# Nanobody swaps against a DUF2441 domain-containing protein

The target was a DUF2441 domain-containing protein from Paenibacillus lutimineralis.

Target sequence: MNSTLNHYLITLREVVFEEVRAEMFPDYPSRQRGLWVMPMDSKPFIYWWGNLGREGKLFSVKLTGKLHRANQDFLILNTRPLNVLRENAIKYWSGDGAQNSYQAEILFEGDVEVLEEINYTVDEKL

Starting nanobody, numbered sequentially along the chain: DVQLQASGGGSVQAGGSLRLSCVASQNISPNHAMGWYRQVPGSQRERVALIFKDELYYAGSVEGRFTISRDNAKNSIYLQMNNLKPEDSAVYYCRAHVPGGYWGQGTQVTVSS

In silico complex, binder last:
């Protein structure tokens, strides 16, 4: 799939996901306005931080607002019919299958208070 | 704010049935999703069943055993739970997905083997 087609498929997914949220789950955070967050002491954090190349700075924060824990497998891009995309959106927003911490993402929308910068050092000298 | 009161929980032997009821404090349009969720201590709440207009959605673990229904005249949704298993033991909550939605007090379901 070329990069232009992939961008259109991502755009379509996000439009359908926001339409379902706004209609059926308006109490949940918007993917168009939100941030992705994770608990400080989780093993997925360590692997996720490594996957990002450890670029930038880490902060601990206090979050006040809307949270939604969802299974990121429902974000998969494919050429299936649009009703399947809507069904995946409903599963994402209803939290289906989100209990597995390695498949879950946590979406947040609201106020962020930065508490402290975390000096999380991977010991490269080991 | 919409307030929701879940009731009908209790103790039952495996294979048994229970019917949960949820009454809303005010009329909720069928154009808003309503659902049943459950939680065991130390875990996240899990979606069990969802109703939106005439659309029904179930967690795979309960499909074929649980039935959600809505009575708009009584501002209520129900969960008929059949063939209960010990892993269905949890606190069950209902929710209306409206702006400012509310998790009311839950109702405990305990299934003995």
């Amino acid at each position: 799939m070329n990069s232009t087609l992939n961008h259109y498929l991502i755009t379509l997914r996000e439009v359908v996901f926001e339409e379902v949220r706004a209609e059926m789950f308006p109490d949940y955070p918007s993917r168009q306005r939100g941030l992705w967050v994770m608990p400080m002491d989780s093993k997925p954090f360590i692997y996720w931080w490594g996957n990002l190349g450890r670029e930038g700075k880490l902060f601990s924060v206090k979050l006040t607002g809307k949270l939604h824990r969802a299974n990121q497998d429902f974000l998969i891009l494919n050429t299936r019919p649009l009703n399947v995309l809507r069904e995946n959106a409903i599963k994402y927003w209803s939290g289906d299958g989100a209990q597995n911490s390695y498949q879950a993402e946590i979406l947040f929308e609201g106020d962020v208070e930065v508490l402290e910068e975390i000096n999380y050092t991977v010991d490269e000298k080991l | 704010d919409v307030q929701l009161q879940a009731s009908g929980g209790g103790s039952v032997q495996a294979g048994g049935s229970l019917r949960l009821s949820c009454v809303a404090s005010q009329n909720i349009s069928p154009n808003h999703a309503m659902g049943w969720y459950r939680q065991v201590p130390g875990s996240q709440r899990e979606r069990v069943a969802l109703i939106f207009k005439d659309e029904l959605y179930y967690a795979g673990s309960v499909e074929g055993r649980f039935t959600i229904s809505r009575d708009n005249a009584k501002n209520s949704i129900y969960l008929q739970m059949n063939n209960l298993k010990p892993e269905d033991s949890a606190v069950y909550y209902c929710r209306a997905h409206v702006p400012g939605g509310y998790w009311g007090q839950g109702t405990q379901v305990t299934v003995s083997s």

All structures and outcomes here were computed, and none was measured in a laboratory.

## CDR1 and CDR2 at target E23 and M24

Trial 1 made the swap F52I in the binder's CDR2, where the phenylalanine had rested against the target's helical E23 and M24. This was expected to hurt severely. The variant could not be placed reliably on the target, perhaps because a branched aliphatic side chain could not replace the broad, flat ring.

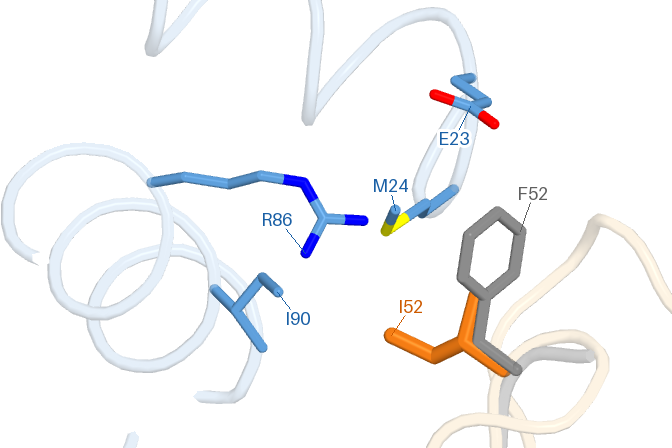
Binder swap F52I near target E23, M24, R86 and I90, with the old side chain gray, the new one orange and target residues blue. Throughout, dashed lines are the polar contacts of just the one model drawn; a bond that most other predictions lack is treated as absent in the text.

Trial 2 combined A33G in CDR1 with F52L and Y57F in CDR2. Binder A33 had touched target M24, F52 had met E23 and M24, and Y57 had leaned on I90. Together they were expected to hurt badly, and no dependable pose emerged. Losing the ring at 52 was a plausible cause, though not an isolated one.

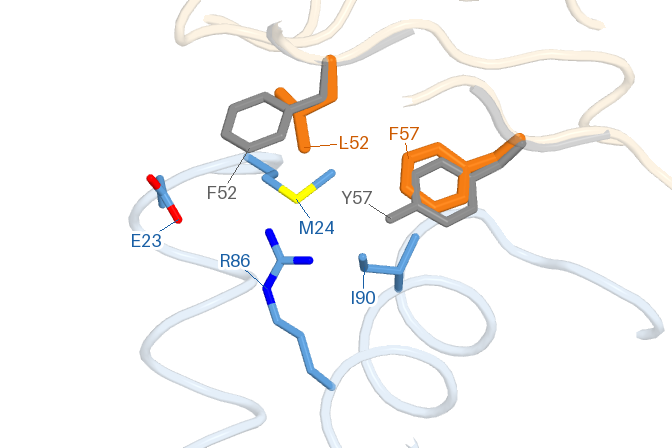
F52L and Y57F near target E23, M24, R86 and I90.

Trial 3 introduced H32N, A33F and Y57F. Binder H32 had lacked a steady contact, while A33 and Y57 had lain against target M24 and I90, respectively. The set was expected to hurt greatly. The binder's position became uncertain, possibly because phenylalanine crowded a space that had held only a methyl group.

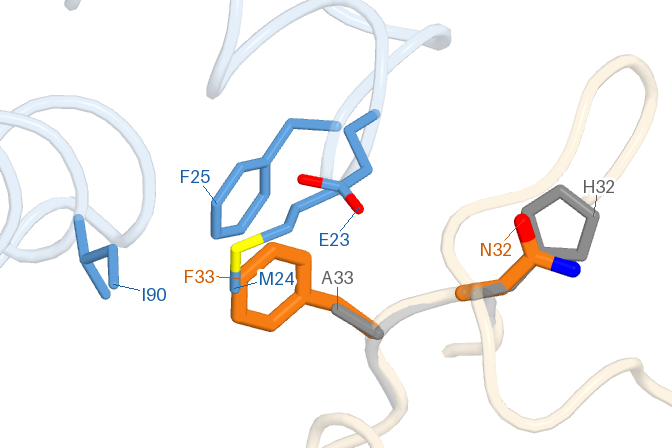
A33F and H32N near target E23, M24, F25 and I90.

## CDR3 and the charged contacts

Trial 4 tested H97L in CDR3. The histidine had nestled against the target's loop residues F25, D27 and Y28 and hydrogen-bonded to D27. On its own, this swap was expected to hurt severely, leaving no convincing complex. Leucine offered neither a ring nor a hydrogen-bonding group, and the site probably needed one or both.

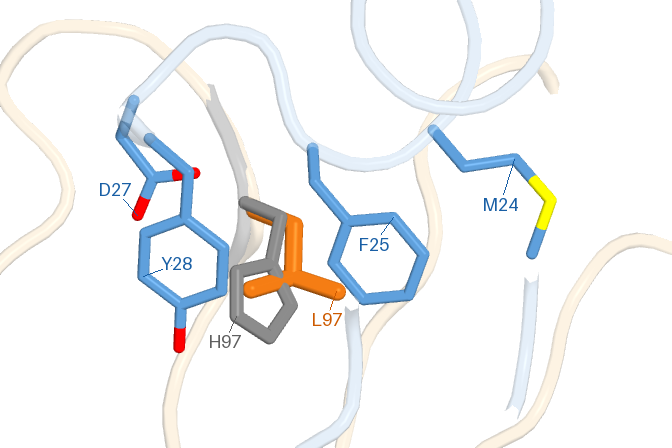
H97L near target M24, F25, D27 and Y28.

Trial 5 brought together N31Y, K53H and V98F, one in each CDR. Binder N31 had grazed target E23, K53 had formed a salt bridge with it, and V98 had brushed P26 and D27. The combination was expected to hurt badly and yielded no trustworthy pose. Either the lost positive charge or the added bulk could have been responsible.

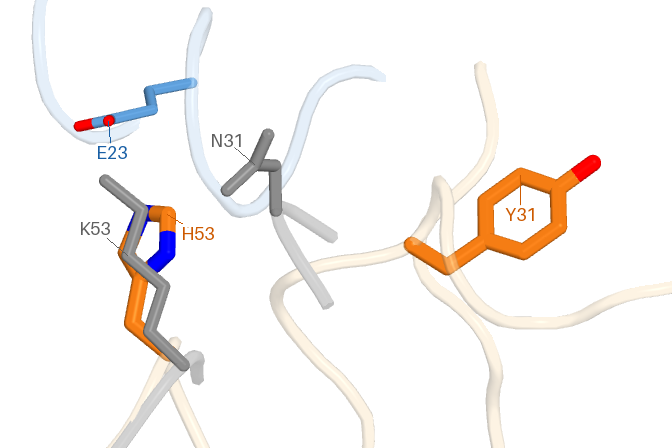
K53H and N31Y near target E23.

Trial 6 paired F52L with R95N in CDR3. Binder F52 had covered target E23 and M24, and R95 had made a salt bridge with D27. The pair was expected to hurt greatly. No reliable arrangement was found, and the missing ring and missing charge could not be weighed separately.

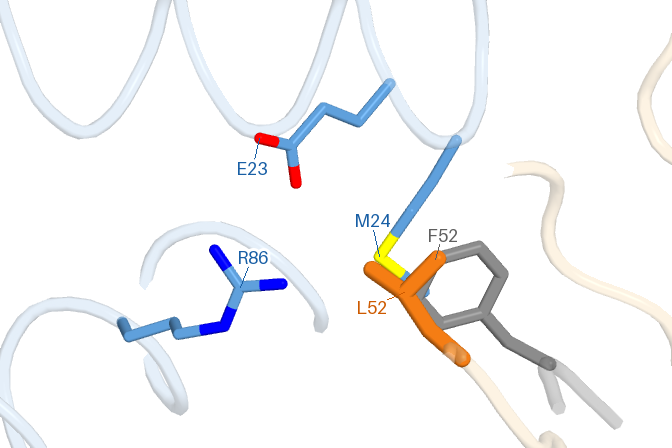
F52L near target E23, M24 and R86.

Trial 7 made P30T, E55R and R95H, again one per CDR. Binder P30 had held no steady contact, while E55 and R95 had formed salt bridges with target R86 and D27, respectively. These swaps were expected to help, and the variant became the best design so far.

The pose shifted. Binder R55 formed a salt bridge with target E23, despite lying near the like-charged R86. Binder H95 only skimmed target Y28, and T30 remained without a steady partner. Binder H32 gained a hydrogen bond to target D27, and Y37 one to the backbone of S94. Binder A33 moved from target M24 to F25, while R47 and L50 lost their packing against target S94 and F25, respectively. The new charge pairing may have favored this seating, but no swap was tested alone.

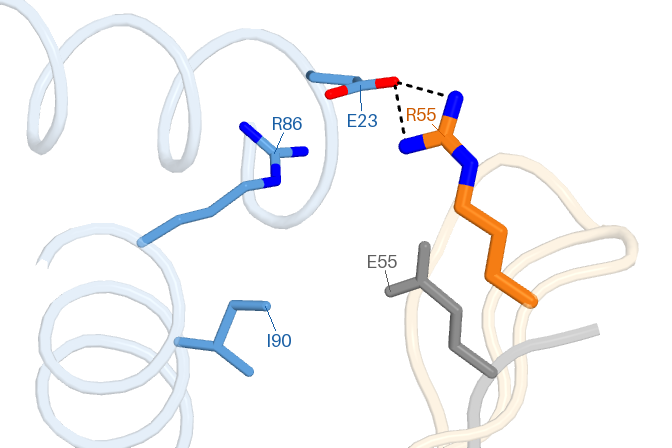
E55R near target E23, R86 and I90.

## Binder positions 55 and 97

Trial 8 applied R55N and H97V to this new design. Binder R55 had paired with target E23, and H97 had by now settled against F25, Y28 and S94, with a hydrogen bond to Y28. The swaps were expected to hurt severely, and the binder found no definite seat. Valine probably failed to replace the histidine, as leucine had, and the salt bridge was removed too.

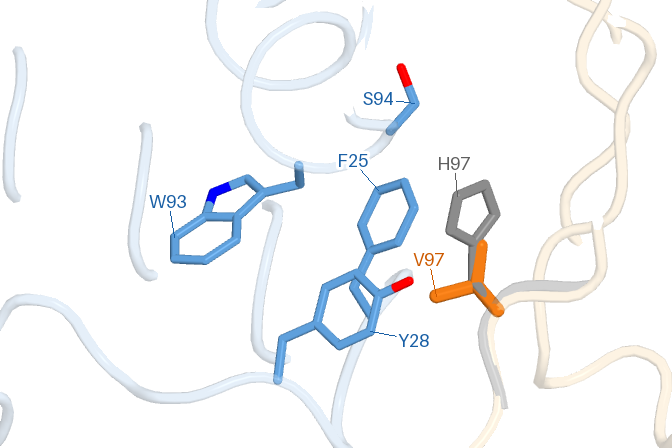
H97V near target F25, Y28, W93 and S94.

Trial 9 combined F52Y, R55K and H97T. Binder F52 had touched target E23 and M24, R55 had bridged to E23, and H97 had met F25, Y28 and S94. Collectively they were expected to hurt badly, with no credible pose. An aromatic ring at 52, a positive charge at 55 and a polar group at 97 were not enough, suggesting that exact shape mattered at one or more of them.

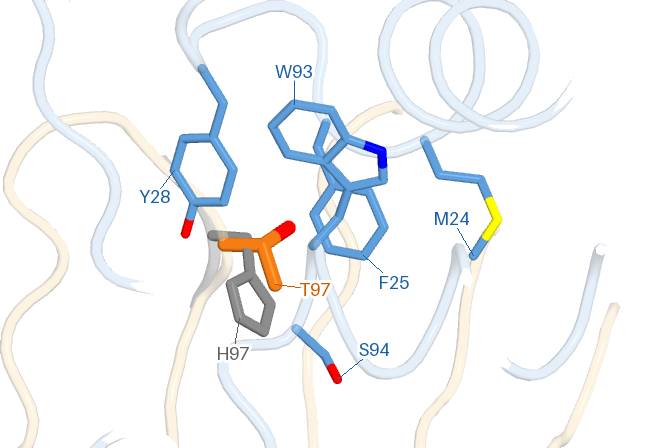
H97T near target M24, F25, Y28, W93 and S94.

Trial 10 changed only R55I, replacing the arginine that had paired with target E23 and sat close to R86. It was expected to hurt, so the trial 7 design stayed. The isoleucine just reached target I90, and the pose shifted. Binder H32, Y37 and Q44 lost hydrogen bonds, although R47 gained contacts with target S94 and L50 with F25. The salt bridge had probably helped hold the binder's orientation, outweighing any repulsion from target R86.

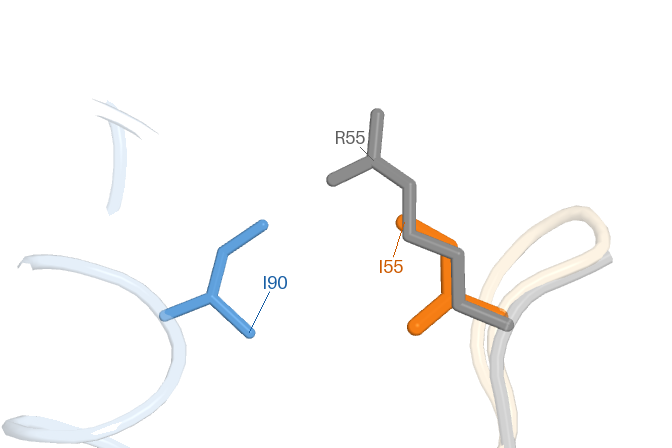
R55I near target I90.

## CDR1 and its neighbors along target M24 to D27

Trial 11 tried A33P, where the binder's alanine had rested on target F25. The swap was expected to help and was carried forward. The proline touched both M24 and F25 of the target, while binder R47 gained a hydrogen bond to target S94 and L50 came to lie against it. The compact ring likely filled more of this hydrophobic patch and may also have stiffened CDR1.

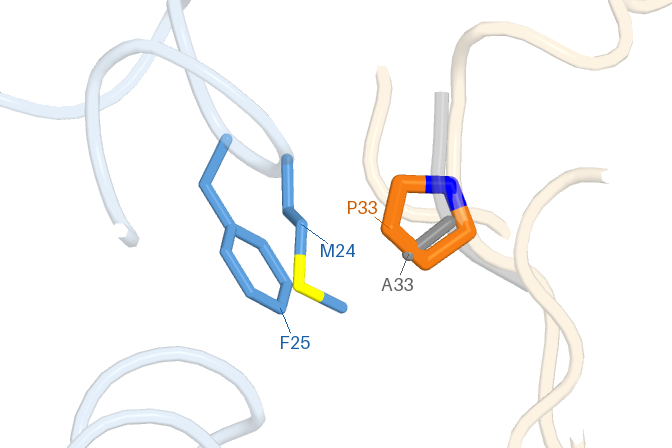
A33P near target M24 and F25.

Trial 12 joined F52I with P99T in CDR3. Binder F52 had lain against target E23 and M24, and P99 against D27. This pairing was expected to hurt greatly and gave no settled pose. F52I had done as much alone in the starting design, so little could be learned about the threonine.

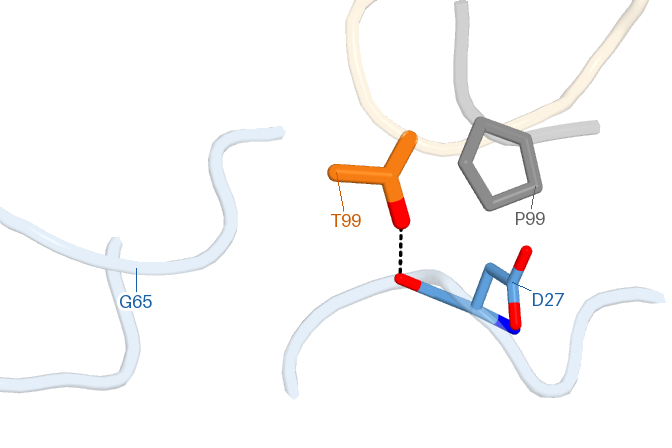
P99T near target D27 and G65.

Trial 13 made H32Y and P99G. Binder H32 had by then kept only a faint contact with target D27, against which P99 had rested. The two swaps were expected to help, giving a new best design so far. Binder Y32 lay against target P26 and D27, and the backbone of G99 hydrogen-bonded to D27. The binder's framework lost hydrogen bonds from Q39 to target Q99 and from Q44 to target G97 and A98. Tyrosine offered a larger surface, and glycine a backbone NH that proline lacks, so either or both may have contributed.

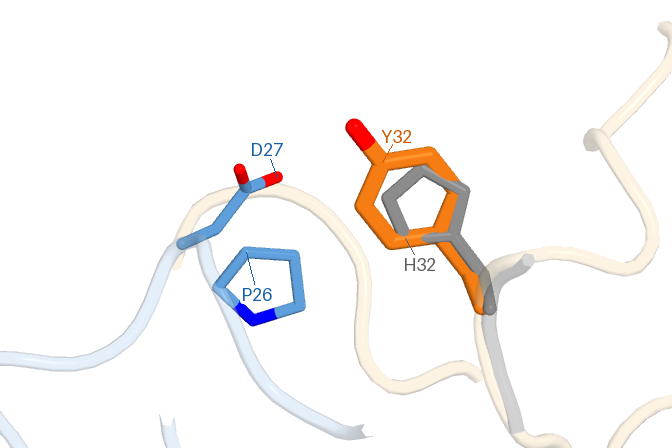
H32Y near target P26 and D27.

Trial 14 introduced P33L, F52E and R55K. Binder P33 had touched target M24 and F25, F52 had met E23 and M24, and R55 had paired with E23. The trio was expected to hurt severely, and the complex became ill-defined. A glutamate beside target E23 would likely be repelled, although the other swaps could also have mattered.

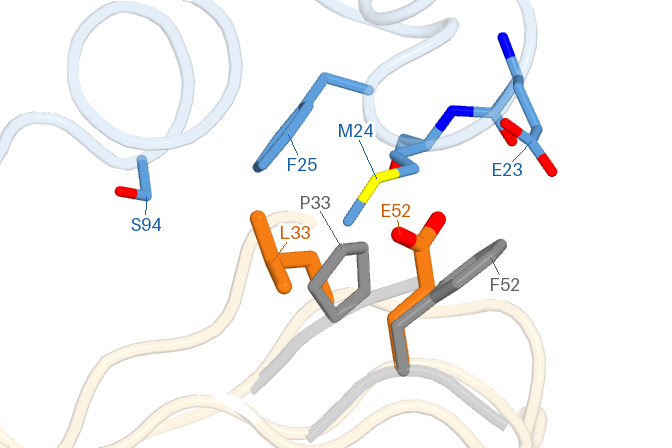
P33L and F52E near target E23, M24, F25 and S94.

Trial 15 comprised P33I, L50T in CDR2 and V98T. Binder P33 had sat on target M24 and F25, L50 had leaned on S94, and V98 had grazed D27. These were expected to hurt badly. No pose could be trusted, perhaps because isoleucine fitted poorly at 33 or the shorter threonine left a gap at 50.

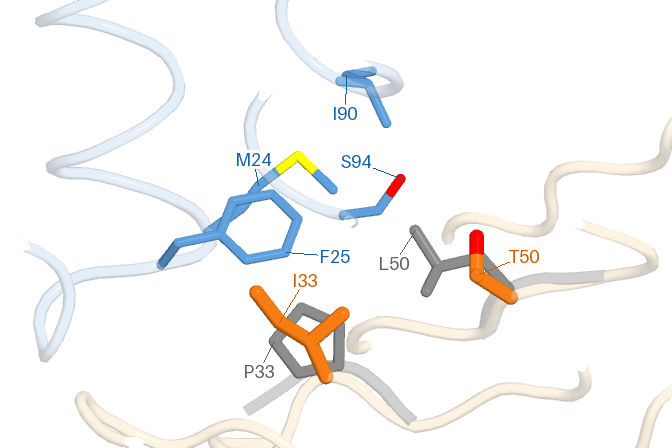
P33I and L50T near target M24, F25, I90 and S94.

## CDR3 beside target D27 and Y28

Trial 16 made V98D and G101S, both in CDR3, where the old residues had lightly touched target D27 and Y28, respectively. The pair was expected to hurt greatly, leaving the placement unresolved. The aspartate may have been repelled by target D27, or the loop may have needed its glycine.

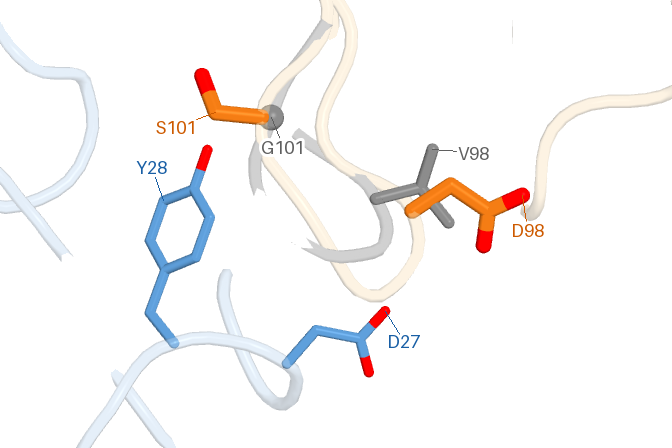
G101S and V98D near target D27 and Y28.

Trial 17 coupled L50H with G99R. Binder L50 had rested against target S94, and G99 had bonded through its backbone to D27. Together they were expected to hurt severely, and no reliable complex formed. Arginine might have paired with target D27, but any such benefit was perhaps outweighed by lost loop flexibility or a poorly fitting histidine.

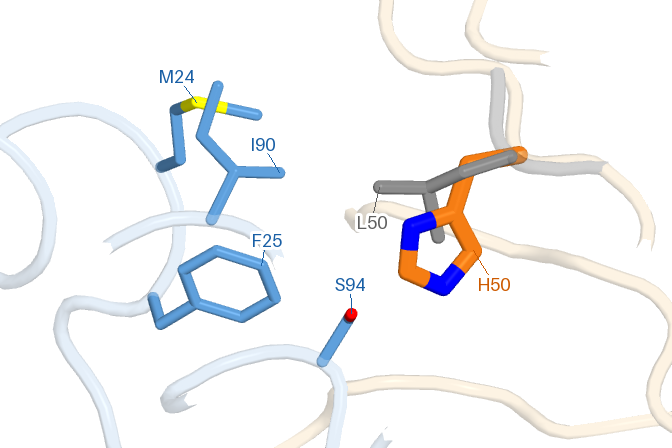
L50H near target M24, F25, I90 and S94.

Trial 18 tested G101M, at a binder glycine that had only brushed target Y28. It was expected to hurt badly, with the binder's position left in doubt. So slight a contact did not explain the result; the loop may have required glycine's flexibility or small size.

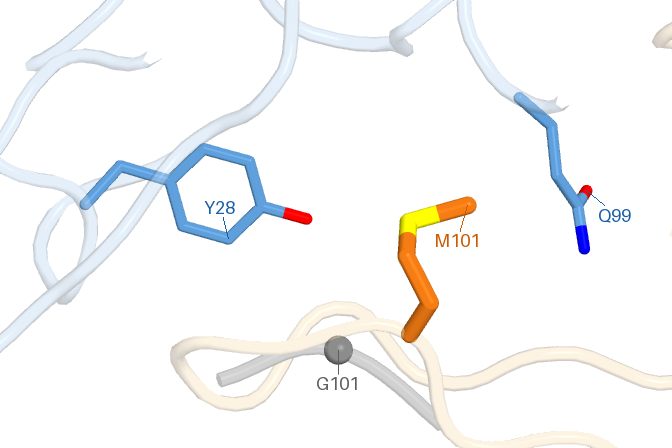
G101M near target Y28 and Q99.

## The final interface

The best design overall came from trial 13 and carried P30T, H32Y, A33P, E55R, R95H and P99G. It was predicted to be far better than the start, with a confidently modelled interface.

Final sequence: DVQLQASGGGSVQAGGSLRLSCVASQNISTNYPMGWYRQVPGSQRERVALIFKDRLYYAGSVEGRFTISRDNAKNSIYLQMNNLKPEDSAVYYCHAHVGGGYWGQGTQVTVSS

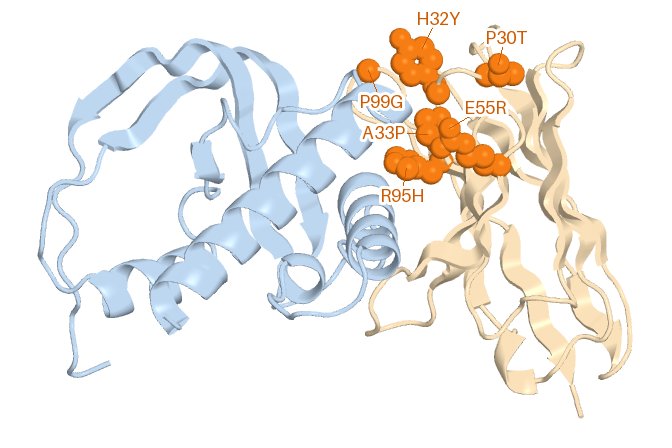
The final complex, with the target pale blue, the binder pale orange and side chains that differ from the start as orange spheres.

The predictions favored a binder that covered the target from E23 to Y28. Single swaps supported phenylalanine at binder position 52 against target E23 and M24, histidine at 97 against F25 and Y28, arginine at 55 paired with E23, and a compact proline at 33 over M24 and F25. Tyrosine at 32 and glycine at 99, meeting target P26 and D27, were favored as a pair. Binder Y57 and L50 added contacts with target M24, I90 and S94. Framework residues Y37 and S43 to R47 engaged the target from S94 to S101, though they were never varied.

The predictions argued against aliphatic replacements at binder positions 52, 55 and 97, and against bulk in place of G101. Large side chains at 33 and acidic ones near target E23 or D27 also looked unfavorable, but that evidence came only from combined swaps.